# Mutating an antibody against an HPr-family phosphocarrier

Target, an HPr-family phosphocarrier from Enterocloster: MQVVSARVTEPVGFHARPAAVAVTQAGRFKCSVELRYKDRTADMKSIIQIMKMGIPWDAQIEICCAGEDEKEAAEVIGRTMREKGLIE

Starting Fv, with heavy (HC) and light (LC) chains each numbered sequentially: VH: QVQLQQPGAELVKPGASVKLSCKASGYTFTDAAIHWVKQRPGRGLEWIGRINADTGYTKYNEKFKSKATLTVDKPSSTAYMQLSSLTSEDSAVYYCARTILIGEFMFDYWGQGTTVTVSS VL: QAVVTQESALTTSPGETVTLTCRSSTGAVTDDNYANWVQEKPDHLFTGLIGGTSNRVPGVPARFSGSLIGNKAALTITGAQTEDEAIYFCALFINNLLVFGGGTKLTVL

Structure prediction before any mutation:
Amino acid sequence: MQVVSARVTEPVGFHARPAAVAVTQAGRFKCSVELRYKDRTADMKSIIQIMKMGIPWDAQIEICCAGEDEKEAAEVIGRTMREKGLIE
Amino acid sequence: QVQLQQPGAELVKPGASVKLSCKASGYTFTDAAIHWVKQRPGRGLEWIGRINADTGYTKYNEKFKSKATLTVDKPSSTAYMQLSSLTSEDSAVYYCARTILIGEFMFDYWGQGTTVTVSS
Amino acid sequence: QAVVTQESALTTSPGETVTLTCRSSTGAVTDDNYANWVQEKPDHLFTGLIGGTSNRVPGVPARFSGSLIGNKAALTITGAQTEDEAIYFCALFINNLLVFGGGTKLTVL
Repeated sequence: MQVVSARVTEPVGFHARPAAVAVTQAGRFKCSVELRYKDRTADMKSIIQIMKMGIPWDAQIEICCAGEDEKEAAEVIGRTMREKGLIE
Repeated sequence: QVQLQQPGAELVKPGASVKLSCKASGYTFTDAAIHWVKQRPGRGLEWIGRINADTGYTKYNEKFKSKATLTVDKPSSTAYMQLSSLTSEDSAVYYCARTILIGEFMFDYWGQGTTVTVSS
Repeated sequence: QAVVTQESALTTSPGETVTLTCRSSTGAVTDDNYANWVQEKPDHLFTGLIGGTSNRVPGVPARFSGSLIGNKAALTITGAQTEDEAIYFCALFINNLLVFGGGTKLTVL
């Protein structure tokens, strides 16, 4: 299992367009991609689950990748979301 | 009714510190960030920084990093800004303003401002 | 350091449409800058009008609208009223920081 620890830098949180970007990046990989915030978890490939989490600006999150391509998923998802300004 | 309550004025001496308050009411304090903004005559508005009222996480304008310290007290629903090592350049009106942490990013409510006067 | 630029002053008449603009020194203004518009009236009375480029703060009159025009954020007042005489500031979210413009003094005569 590979884990990306990050802080949300989008001022709307993971809502609307930022949530869609996150889903798109997670969907590139075969492994499971789990988004963790406080004591809640969501499938990062599901926009409905991400939006239901209510992840706010400045939130501390974890992105957990588990499966065949977990290393590449964690590296690419983490880098891409930082480049797009969603996390730091 | 959402309100951000600030004292009207503070008179302070050069070199001292002052702690400005922003008391929130009419909403769940931990749902928002509190921003602090400086206004001097003819110089527009300068964003000082923000604090997440739930976590206490802060982000500062680099210009103010060594001048301002932002804190919150959740039980009293109050945000604070301490200004240190005051000079005449710190004489200004200081506002607090709210943004909600989830959803649309907007400054929806502002305090009335505290006028800080630094004089010897 | 990013600079946000607004018109210094504009004059309009009651019933006319006026557009205020907001430019960034770092490039084109987009929805990712979450443009905000704030009104200052006498005695330091600040009121939020628009956030996220085009979303009205609840309770703000429908004559205020926000948009992107060319490479700038814009505030349009459709059918200006005398009480709209004020200073209007924009703020842009740039590189995880907020940057205010210098403000536009709107005169309604």

All structures, and all gains or losses in binding, were computed rather than measured.

## Variant 1

HC Ile102Glu/Phe105Asp and LC Asn95Lys came first. HC Ile102 had packed against target Gly54 and Pro56, and HC Phe105 against Pro11 and Trp57; LC Asn95 had no stable contact. With these in place, the antibody was predicted to fall far below the starting design, which remained the working design. No reliable complex emerged, possibly because two carboxylates faced largely nonpolar surfaces.

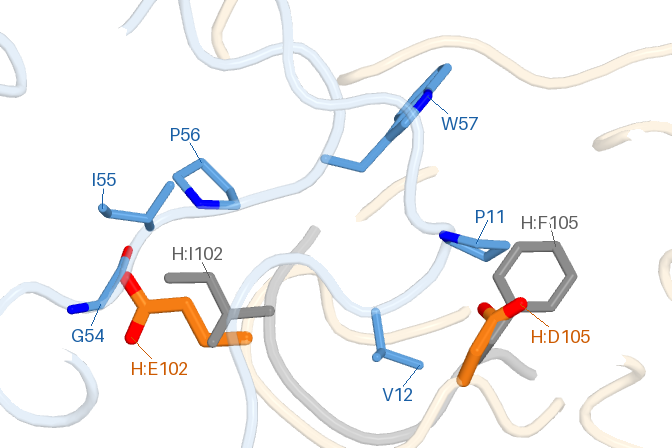
HC Ile102Glu/Phe105Asp near target Pro11, Pro56 and Trp57, with old side chains gray, new ones orange and target residues blue. Only one of the repeated predictions is pictured each time, with dashes for its possible hydrogen bonds; a bond that most other predictions lack is treated as absent in the text.

## Variant 2

HC His35Tyr/Thr99His and LC Asp32Glu changed a histidine resting on target Trp57, a threonine grazing it and an aspartate paired with Arg17. When they were introduced, predicted binding declined sharply. LC Glu32 kept the salt bridge, but HC Tyr35 lost Trp57, HC His99 only brushed Pro11, and HC Gly103 lost its backbone hydrogen bond to Val12. The larger rings may have displaced CDR-H3.

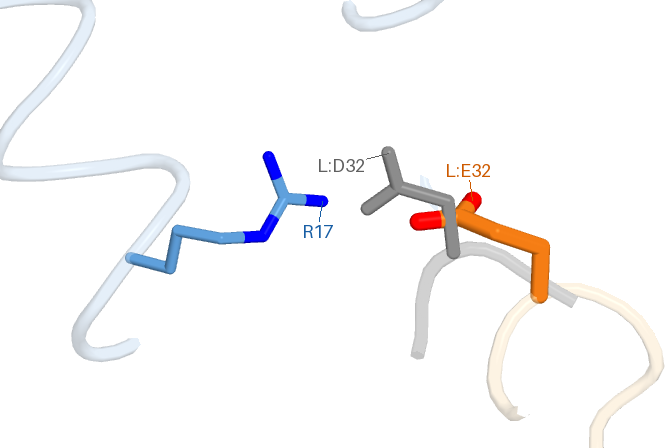
LC Asp32Glu beside target Arg17.

## Variant 3

HC Arg50Phe/Ile102Arg accompanied LC Asp31Glu/Phe93Trp. HC Arg50 had packed on target Trp57 and paired with Asp58, while HC Ile102 met Gly54 and Pro56. LC Asp31 grazed Arg17, and LC Phe93 covered Pro11. Against the working design, this variant likely lost heavily on predicted binding. Its placement was uncertain; removing the Asp58 salt bridge was one plausible cause.

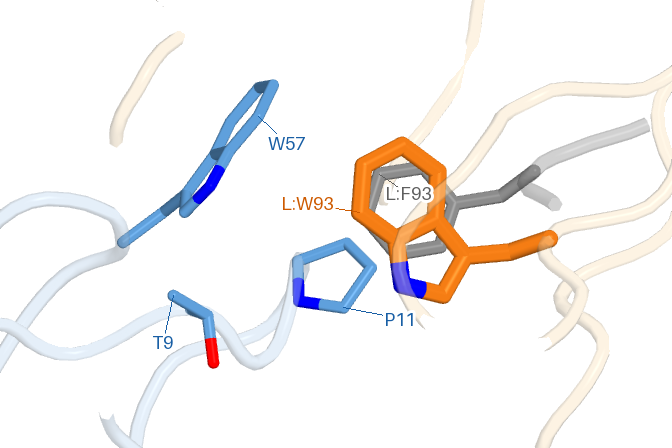
LC Phe93Trp near target Thr9, Pro11 and Trp57.

## Variant 4

HC Phe105Tyr and LC Tyr34Val altered two rings touching target Pro11. HC Phe105 also contacted Trp57, while LC Tyr34 lay along Glu10–Val12 and hydrogen-bonded to Glu10. With both in place, the antibody greatly underperformed the working design in prediction. No dependable pose was found. Valine probably could not replace tyrosine's reach or hydrogen bond.

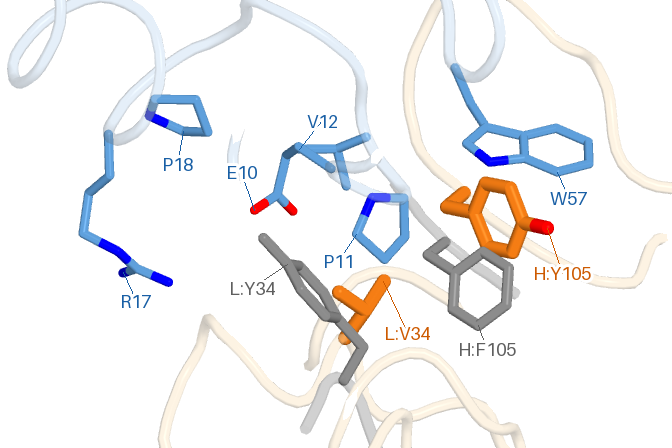
LC Tyr34Val and HC Phe105Tyr around target Glu10, Pro11, Val12 and Trp57.

## Variant 5

HC Arg50Lys/Gly103Asp and LC Tyr34Gly replaced the partner of target Asp58, the glycine backbone-bonded to Val12 and the ring on Glu10–Val12. On their introduction, computed binding fell steeply, and docking became uncertain. Lysine preserved charge but lacked arginine's flat guanidinium group, and glycine removed the ring entirely; either could have mattered.

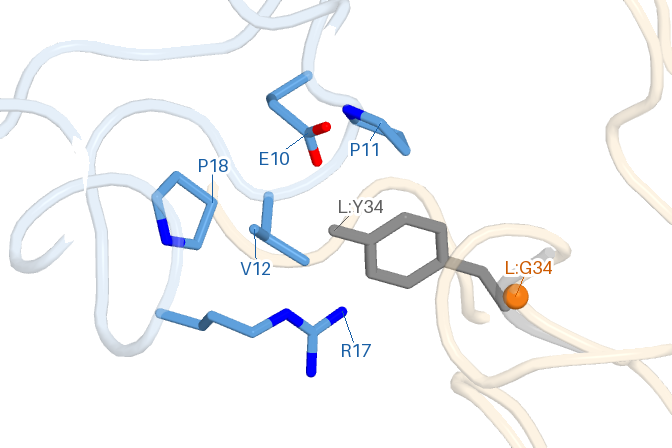
LC Tyr34Gly, overlaid on the earlier pose, beside target Glu10, Pro11 and Val12.

## Variant 6

HC His35Asn/Asp54Leu/Thr99Val changed two neighbors of target Trp57, HC His35 and more loosely HC Thr99, plus an aspartate skimming Lys38. Against the working design, it was predicted to lose by a wide margin. No trustworthy complex formed, perhaps because asparagine supported the indole less well than histidine's ring.

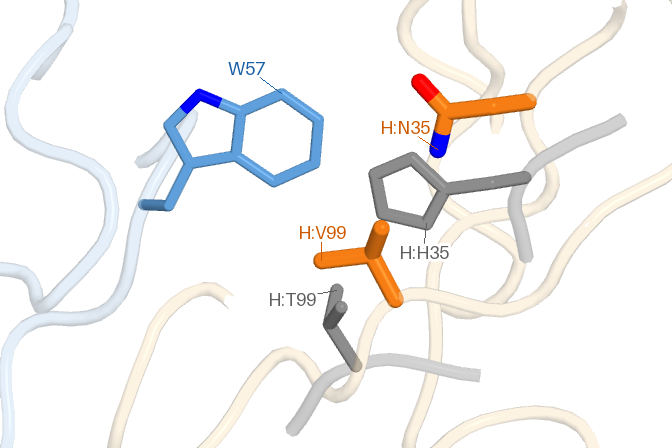
HC His35Asn/Thr99Val beside target Trp57.

## Variant 7

HC Ile102Gly/Glu104Gly/Phe105Leu trimmed CDR-H3 side chains that had met target Gly54 and Pro56, grazed Val12, and packed on Pro11 and Trp57, respectively. With these in place, the modelled antibody underperformed the working design. HC Leu105 kept both partners, but the glycines only brushed Pro11 and Val12. The loop's backbone hydrogen bonds to Trp57 and Val12 disappeared, suggesting excessive flexibility.

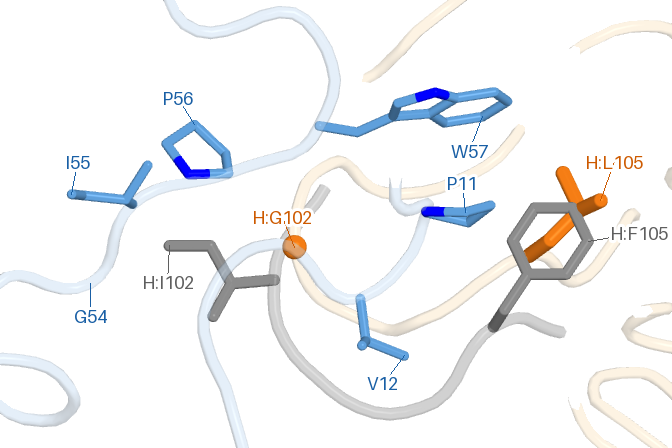
HC Ile102Gly/Phe105Leu near target Pro11, Gly54, Pro56 and Trp57.

## Variant 8

HC Asp54Trp joined LC Asp31Gln/Tyr34Val/Asn96His. The aspartates had lightly touched target Lys38 and Arg17, respectively; LC Tyr34 covered Glu10–Val12, and LC Asn96 contacted Thr9. When these were introduced, predicted binding dropped severely. The pose was unresolved, as in both earlier variants lacking LC Tyr34, which cast suspicion on that shared loss.

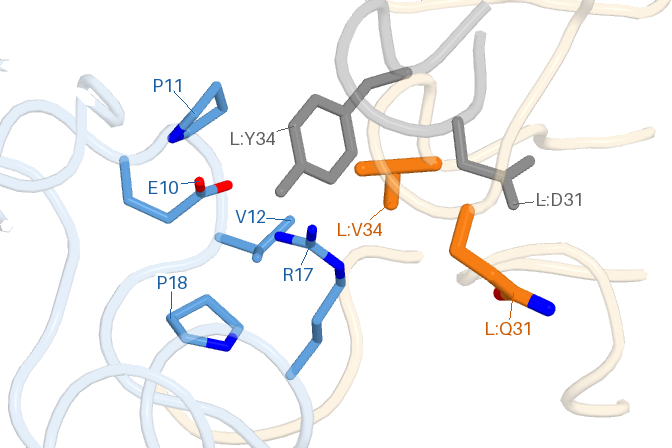
LC Asp31Gln/Tyr34Val near target Glu10, Pro11, Val12 and Arg17.

## Variant 9

HC Arg50Ile/Asn52Asp/Tyr57Met reworked CDR-H2. HC Arg50 had engaged target Trp57 and Asp58, and HC Asn52 the Trp57 backbone. HC Tyr57 packed on Arg7 and Asp58 and hydrogen-bonded to Glu88. Against the working design, a large loss was computed, with no credible pose. Removing a positive charge and adding a negative one near Asp58 probably introduced repulsion.

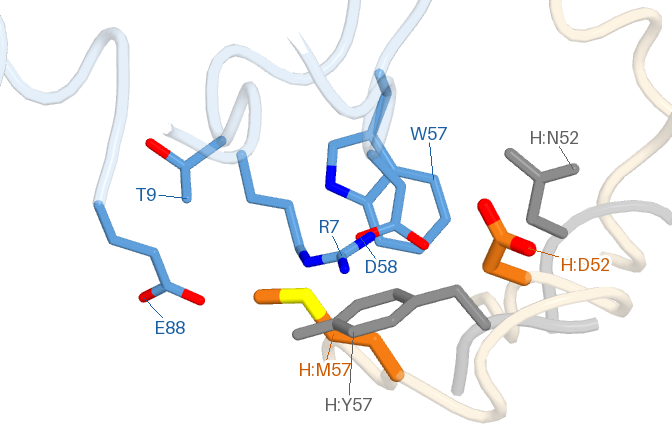
HC Asn52Asp/Tyr57Met near target Arg7, Trp57, Asp58 and Glu88.

## Variant 10

HC Leu101Thr/Gly103Lys changed the two CDR-H3 residues whose backbones hydrogen-bonded to target Trp57 and Val12. With the pair in place, the antibody was predicted to outperform the working design, and replaced it. Both bonds survived. HC Thr101 added packing on Trp57, HC Lys103 on His15 and HC Ile102 on Gly13. This broader contact apparently outweighed a new approach of LC Asp32 to the like-charged target Glu10.

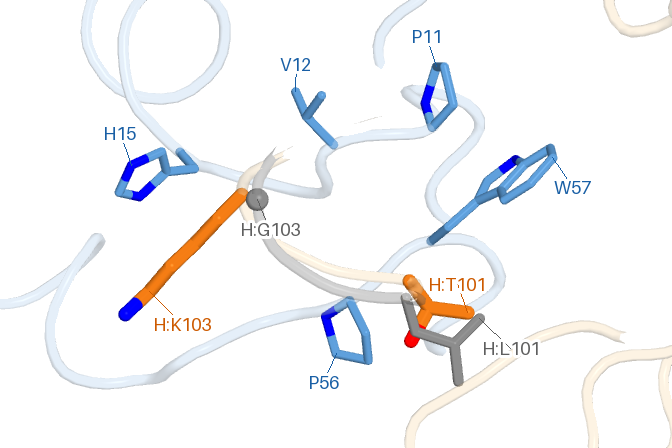
HC Leu101Thr/Gly103Lys beside target Val12, His15 and Trp57.

## Variant 11

HC Arg50Val/Asn52Gln/Thr55Tyr/Phe105Leu followed. HC Arg50 and Asn52 had each engaged target Trp57 and Asp58, HC Thr55 grazed Asp58, and HC Phe105 contacted Pro11 and Trp57. When these entered the working design, predicted binding deteriorated greatly. No convincing pose remained. HC Leu105 had held its contacts in variant 7, so disruption around Asp58 seemed the likelier cause.

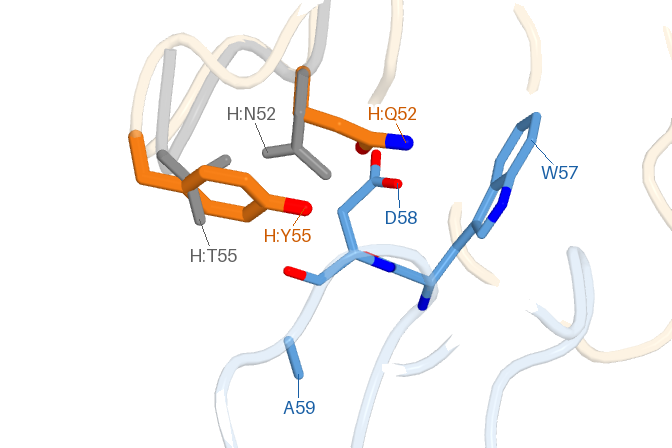
HC Asn52Gln/Thr55Tyr, overlaid on the earlier pose, near target Trp57 and Asp58.

## Variant 12

HC Tyr57Met/Lys103Leu replaced the ring against target Arg7 and Asp58 and the lysine engaging Val12 and His15. Against the working design, the pair likely lost badly on computed binding. The complex was poorly defined. Methionine may have been a weak substitute for a flat, polar-tipped ring between charged residues, although leucine could also have contributed.

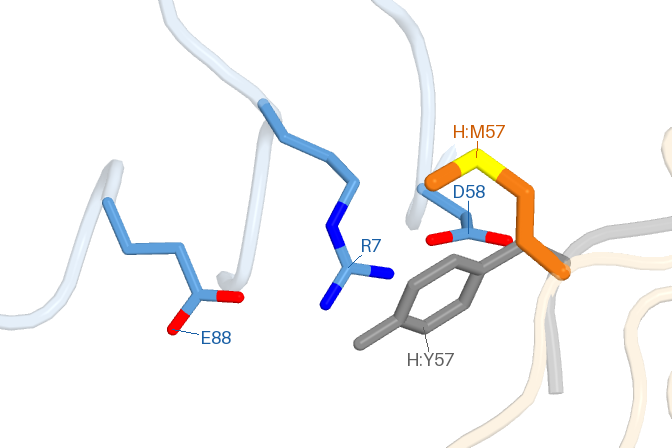
HC Tyr57Met near target Arg7, Asp58 and Glu88.

## Variant 13

HC Glu104Lys/Met106Glu and LC Asn96Lys altered lightly engaged positions. HC Glu104 had grazed target Pro11 and Val12, HC Met106 had no lasting contact, and LC Asn96 skimmed Thr9, Trp57 and Glu88. With these in place, the antibody surpassed the working design in prediction and succeeded it.

LC Lys96 packed on target Thr9 and formed a salt bridge with Glu88, a plausible source of the gain. Neither HC mutation added contacts. LC Asp32 no longer crowded target Glu10, while HC Ile102 lost Gly13.

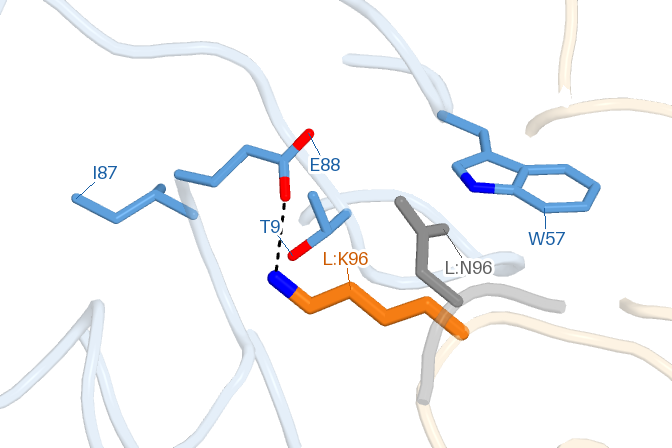
LC Asn96Lys near target Thr9 and Glu88.

## Variant 14

HC Gly56Asp/Ile100Met/Ile102Met came with LC Leu98Ile. HC Ile102 had packed along target Gly54–Pro56 and HC Ile100 grazed Pro11; the others made no consistent contact. When these were introduced, predicted binding improved, and the variant became the working design.

HC Met102 retained that packing and also reached target His15, as might suit a longer, flexible nonpolar chain. The other mutations added no contacts, and LC Phe93 lost one with target Trp57. Individual contributions remained unknown.

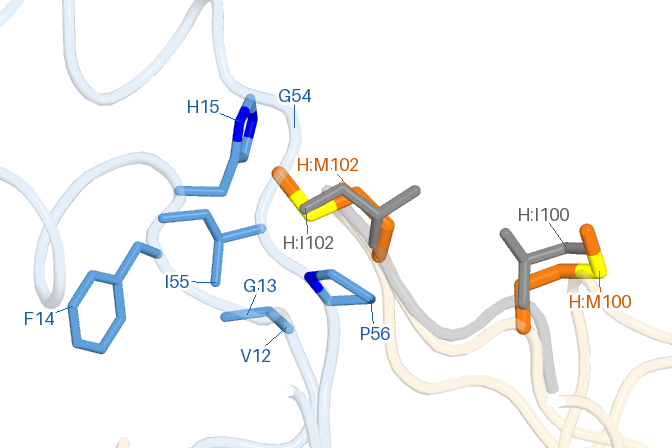
HC Ile100Met/Ile102Met near target His15, Gly54, Ile55 and Pro56.

## Variant 15

HC His35Phe and LC Asp32Trp/Tyr34Trp enlarged residues contacting target Trp57, Arg17 and Glu10–Val12, respectively. Against the working design, a heavy loss was predicted. HC Phe35 and LC Trp34 preserved their predecessors' contacts, including the Glu10 hydrogen bond. LC Trp32 spread over target Glu10, Arg17, Pro18 and Val21 but forfeited the salt bridge. Extra packing apparently could not compensate for lost charge pairing or altered fit.

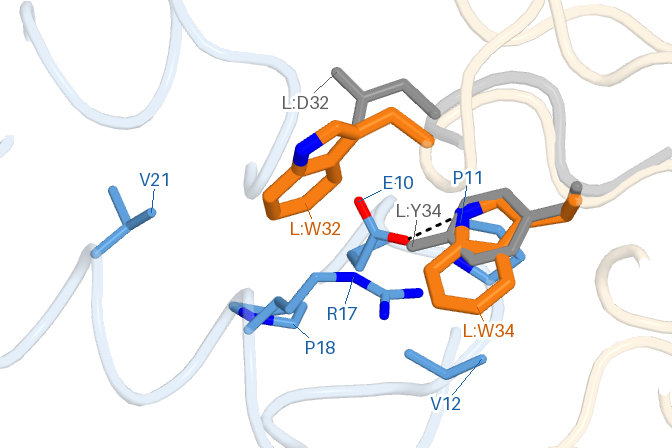
LC Asp32Trp/Tyr34Trp near target Glu10, Arg17, Pro18 and Val21.

## Variant 16

HC Asn52Asp/Met102Thr accompanied LC Asp31Gly/Tyr34Phe. HC Asn52 had hydrogen-bonded to target Trp57 and Asp58, and HC Met102 spanned His15 and Gly54–Pro56. LC Asp31 grazed Arg17, and LC Tyr34 bonded to Glu10. With all four in place, the modelled antibody trailed far behind the working design and lacked a settled pose. Repulsion from Asp58, reduced packing and the missing hydroxyl were all possible causes.

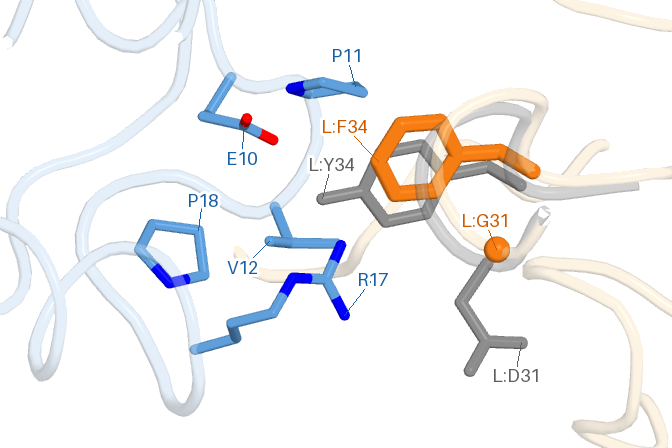
LC Asp31Gly/Tyr34Phe, overlaid on the earlier pose, near target Glu10 and Arg17.

## Variant 17

HC Thr101Ser and LC Tyr34Phe removed a methyl from the residue packing on target Trp57 and the hydroxyl bonded to Glu10. When they were introduced, computed binding declined sharply. HC Ser101 kept its backbone bond but lost the packing. LC Phe34 covered Glu10–Val12 without a hydrogen bond. Although LC Phe93 regained target Trp57, at least one small deleted group appeared important.

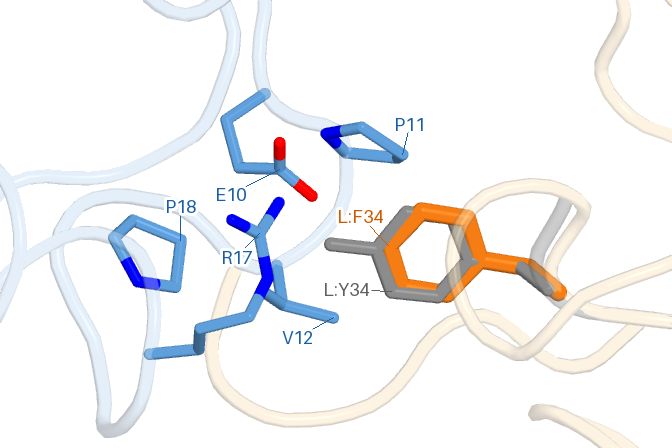
LC Tyr34Phe beside target Glu10, Pro11 and Val12.

## Variant 18

HC Thr101Ile/Met102Glu/Lys103Gly changed residues packing on target Trp57, on His15 and Gly54–Pro56, and on His15, respectively. Against the working design, it likely lost on predicted binding. Both backbone bonds persisted, but HC Ile101 packed on Pro56 instead, and HC Gly103 lost His15. HC Glu102 hydrogen-bonded to His15 yet lost Ile55. LC Tyr34 gained packing on target Glu10, while HC Asp54 lost a salt bridge with Lys38. The new contacts apparently did not offset the losses.

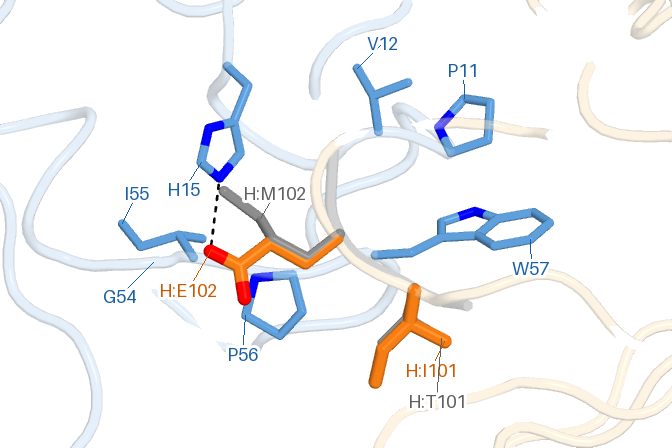
HC Thr101Ile/Met102Glu near target His15, Ile55, Pro56 and Trp57.

## The resulting design

Variant 14 was best overall, with a confidently modelled interface and predicted binding far better than at the start. It carried HC Gly56Asp/Ile100Met/Leu101Thr/Ile102Met/Gly103Lys/Glu104Lys/Met106Glu and LC Asn96Lys/Leu98Ile.

Its sequence: VH: QVQLQQPGAELVKPGASVKLSCKASGYTFTDAAIHWVKQRPGRGLEWIGRINADTDYTKYNEKFKSKATLTVDKPSSTAYMQLSSLTSEDSAVYYCARTMTMKKFEFDYWGQGTTVTVSS VL: QAVVTQESALTTSPGETVTLTCRSSTGAVTDDNYANWVQEKPDHLFTGLIGGTSNRVPGVPARFSGSLIGNKAALTITGAQTEDEAIYFCALFINKLIVFGGGTKLTVL

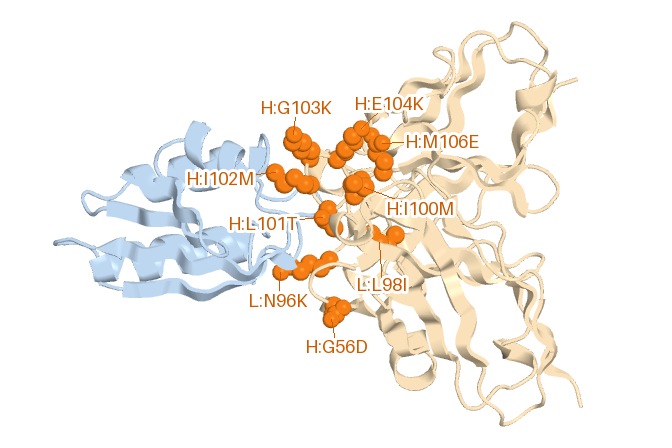
The final complex, with the target pale blue, the antibody pale orange and mutated side chains as orange spheres.

## What the predictions favored

Mutations were always combined, so these preferences were inferences. The predictions favored surrounding target Trp57 and Pro11 with HC His35, Arg50, Thr101 and Phe105 and LC Tyr34 and Phe93. They favored a CDR-H3 that kept its backbone bonds to target Trp57 and Val12, with threonine's methyl at HC 101, a flexible nonpolar chain at HC 102 and lysine at HC 103 reaching target His15.

Around this core, they favored complementary charges: HC Arg50 with target Asp58, HC Asp54 with Lys38, LC Asp32 with Arg17 and LC Lys96 with Glu88. Neutral polar groups completed the site, with HC Asn52 at target Asp58, HC Tyr57 at Arg7 and LC Tyr34 at Glu10.

The changes to avoid were charged or small residues at HC 102, added glycines in CDR-H3, acid at HC 52 and replacement of HC His35, Arg50 or Tyr57 or LC Tyr34. Even conservative swaps at HC 50 and LC 34 appeared only in variants predicted to bind far worse.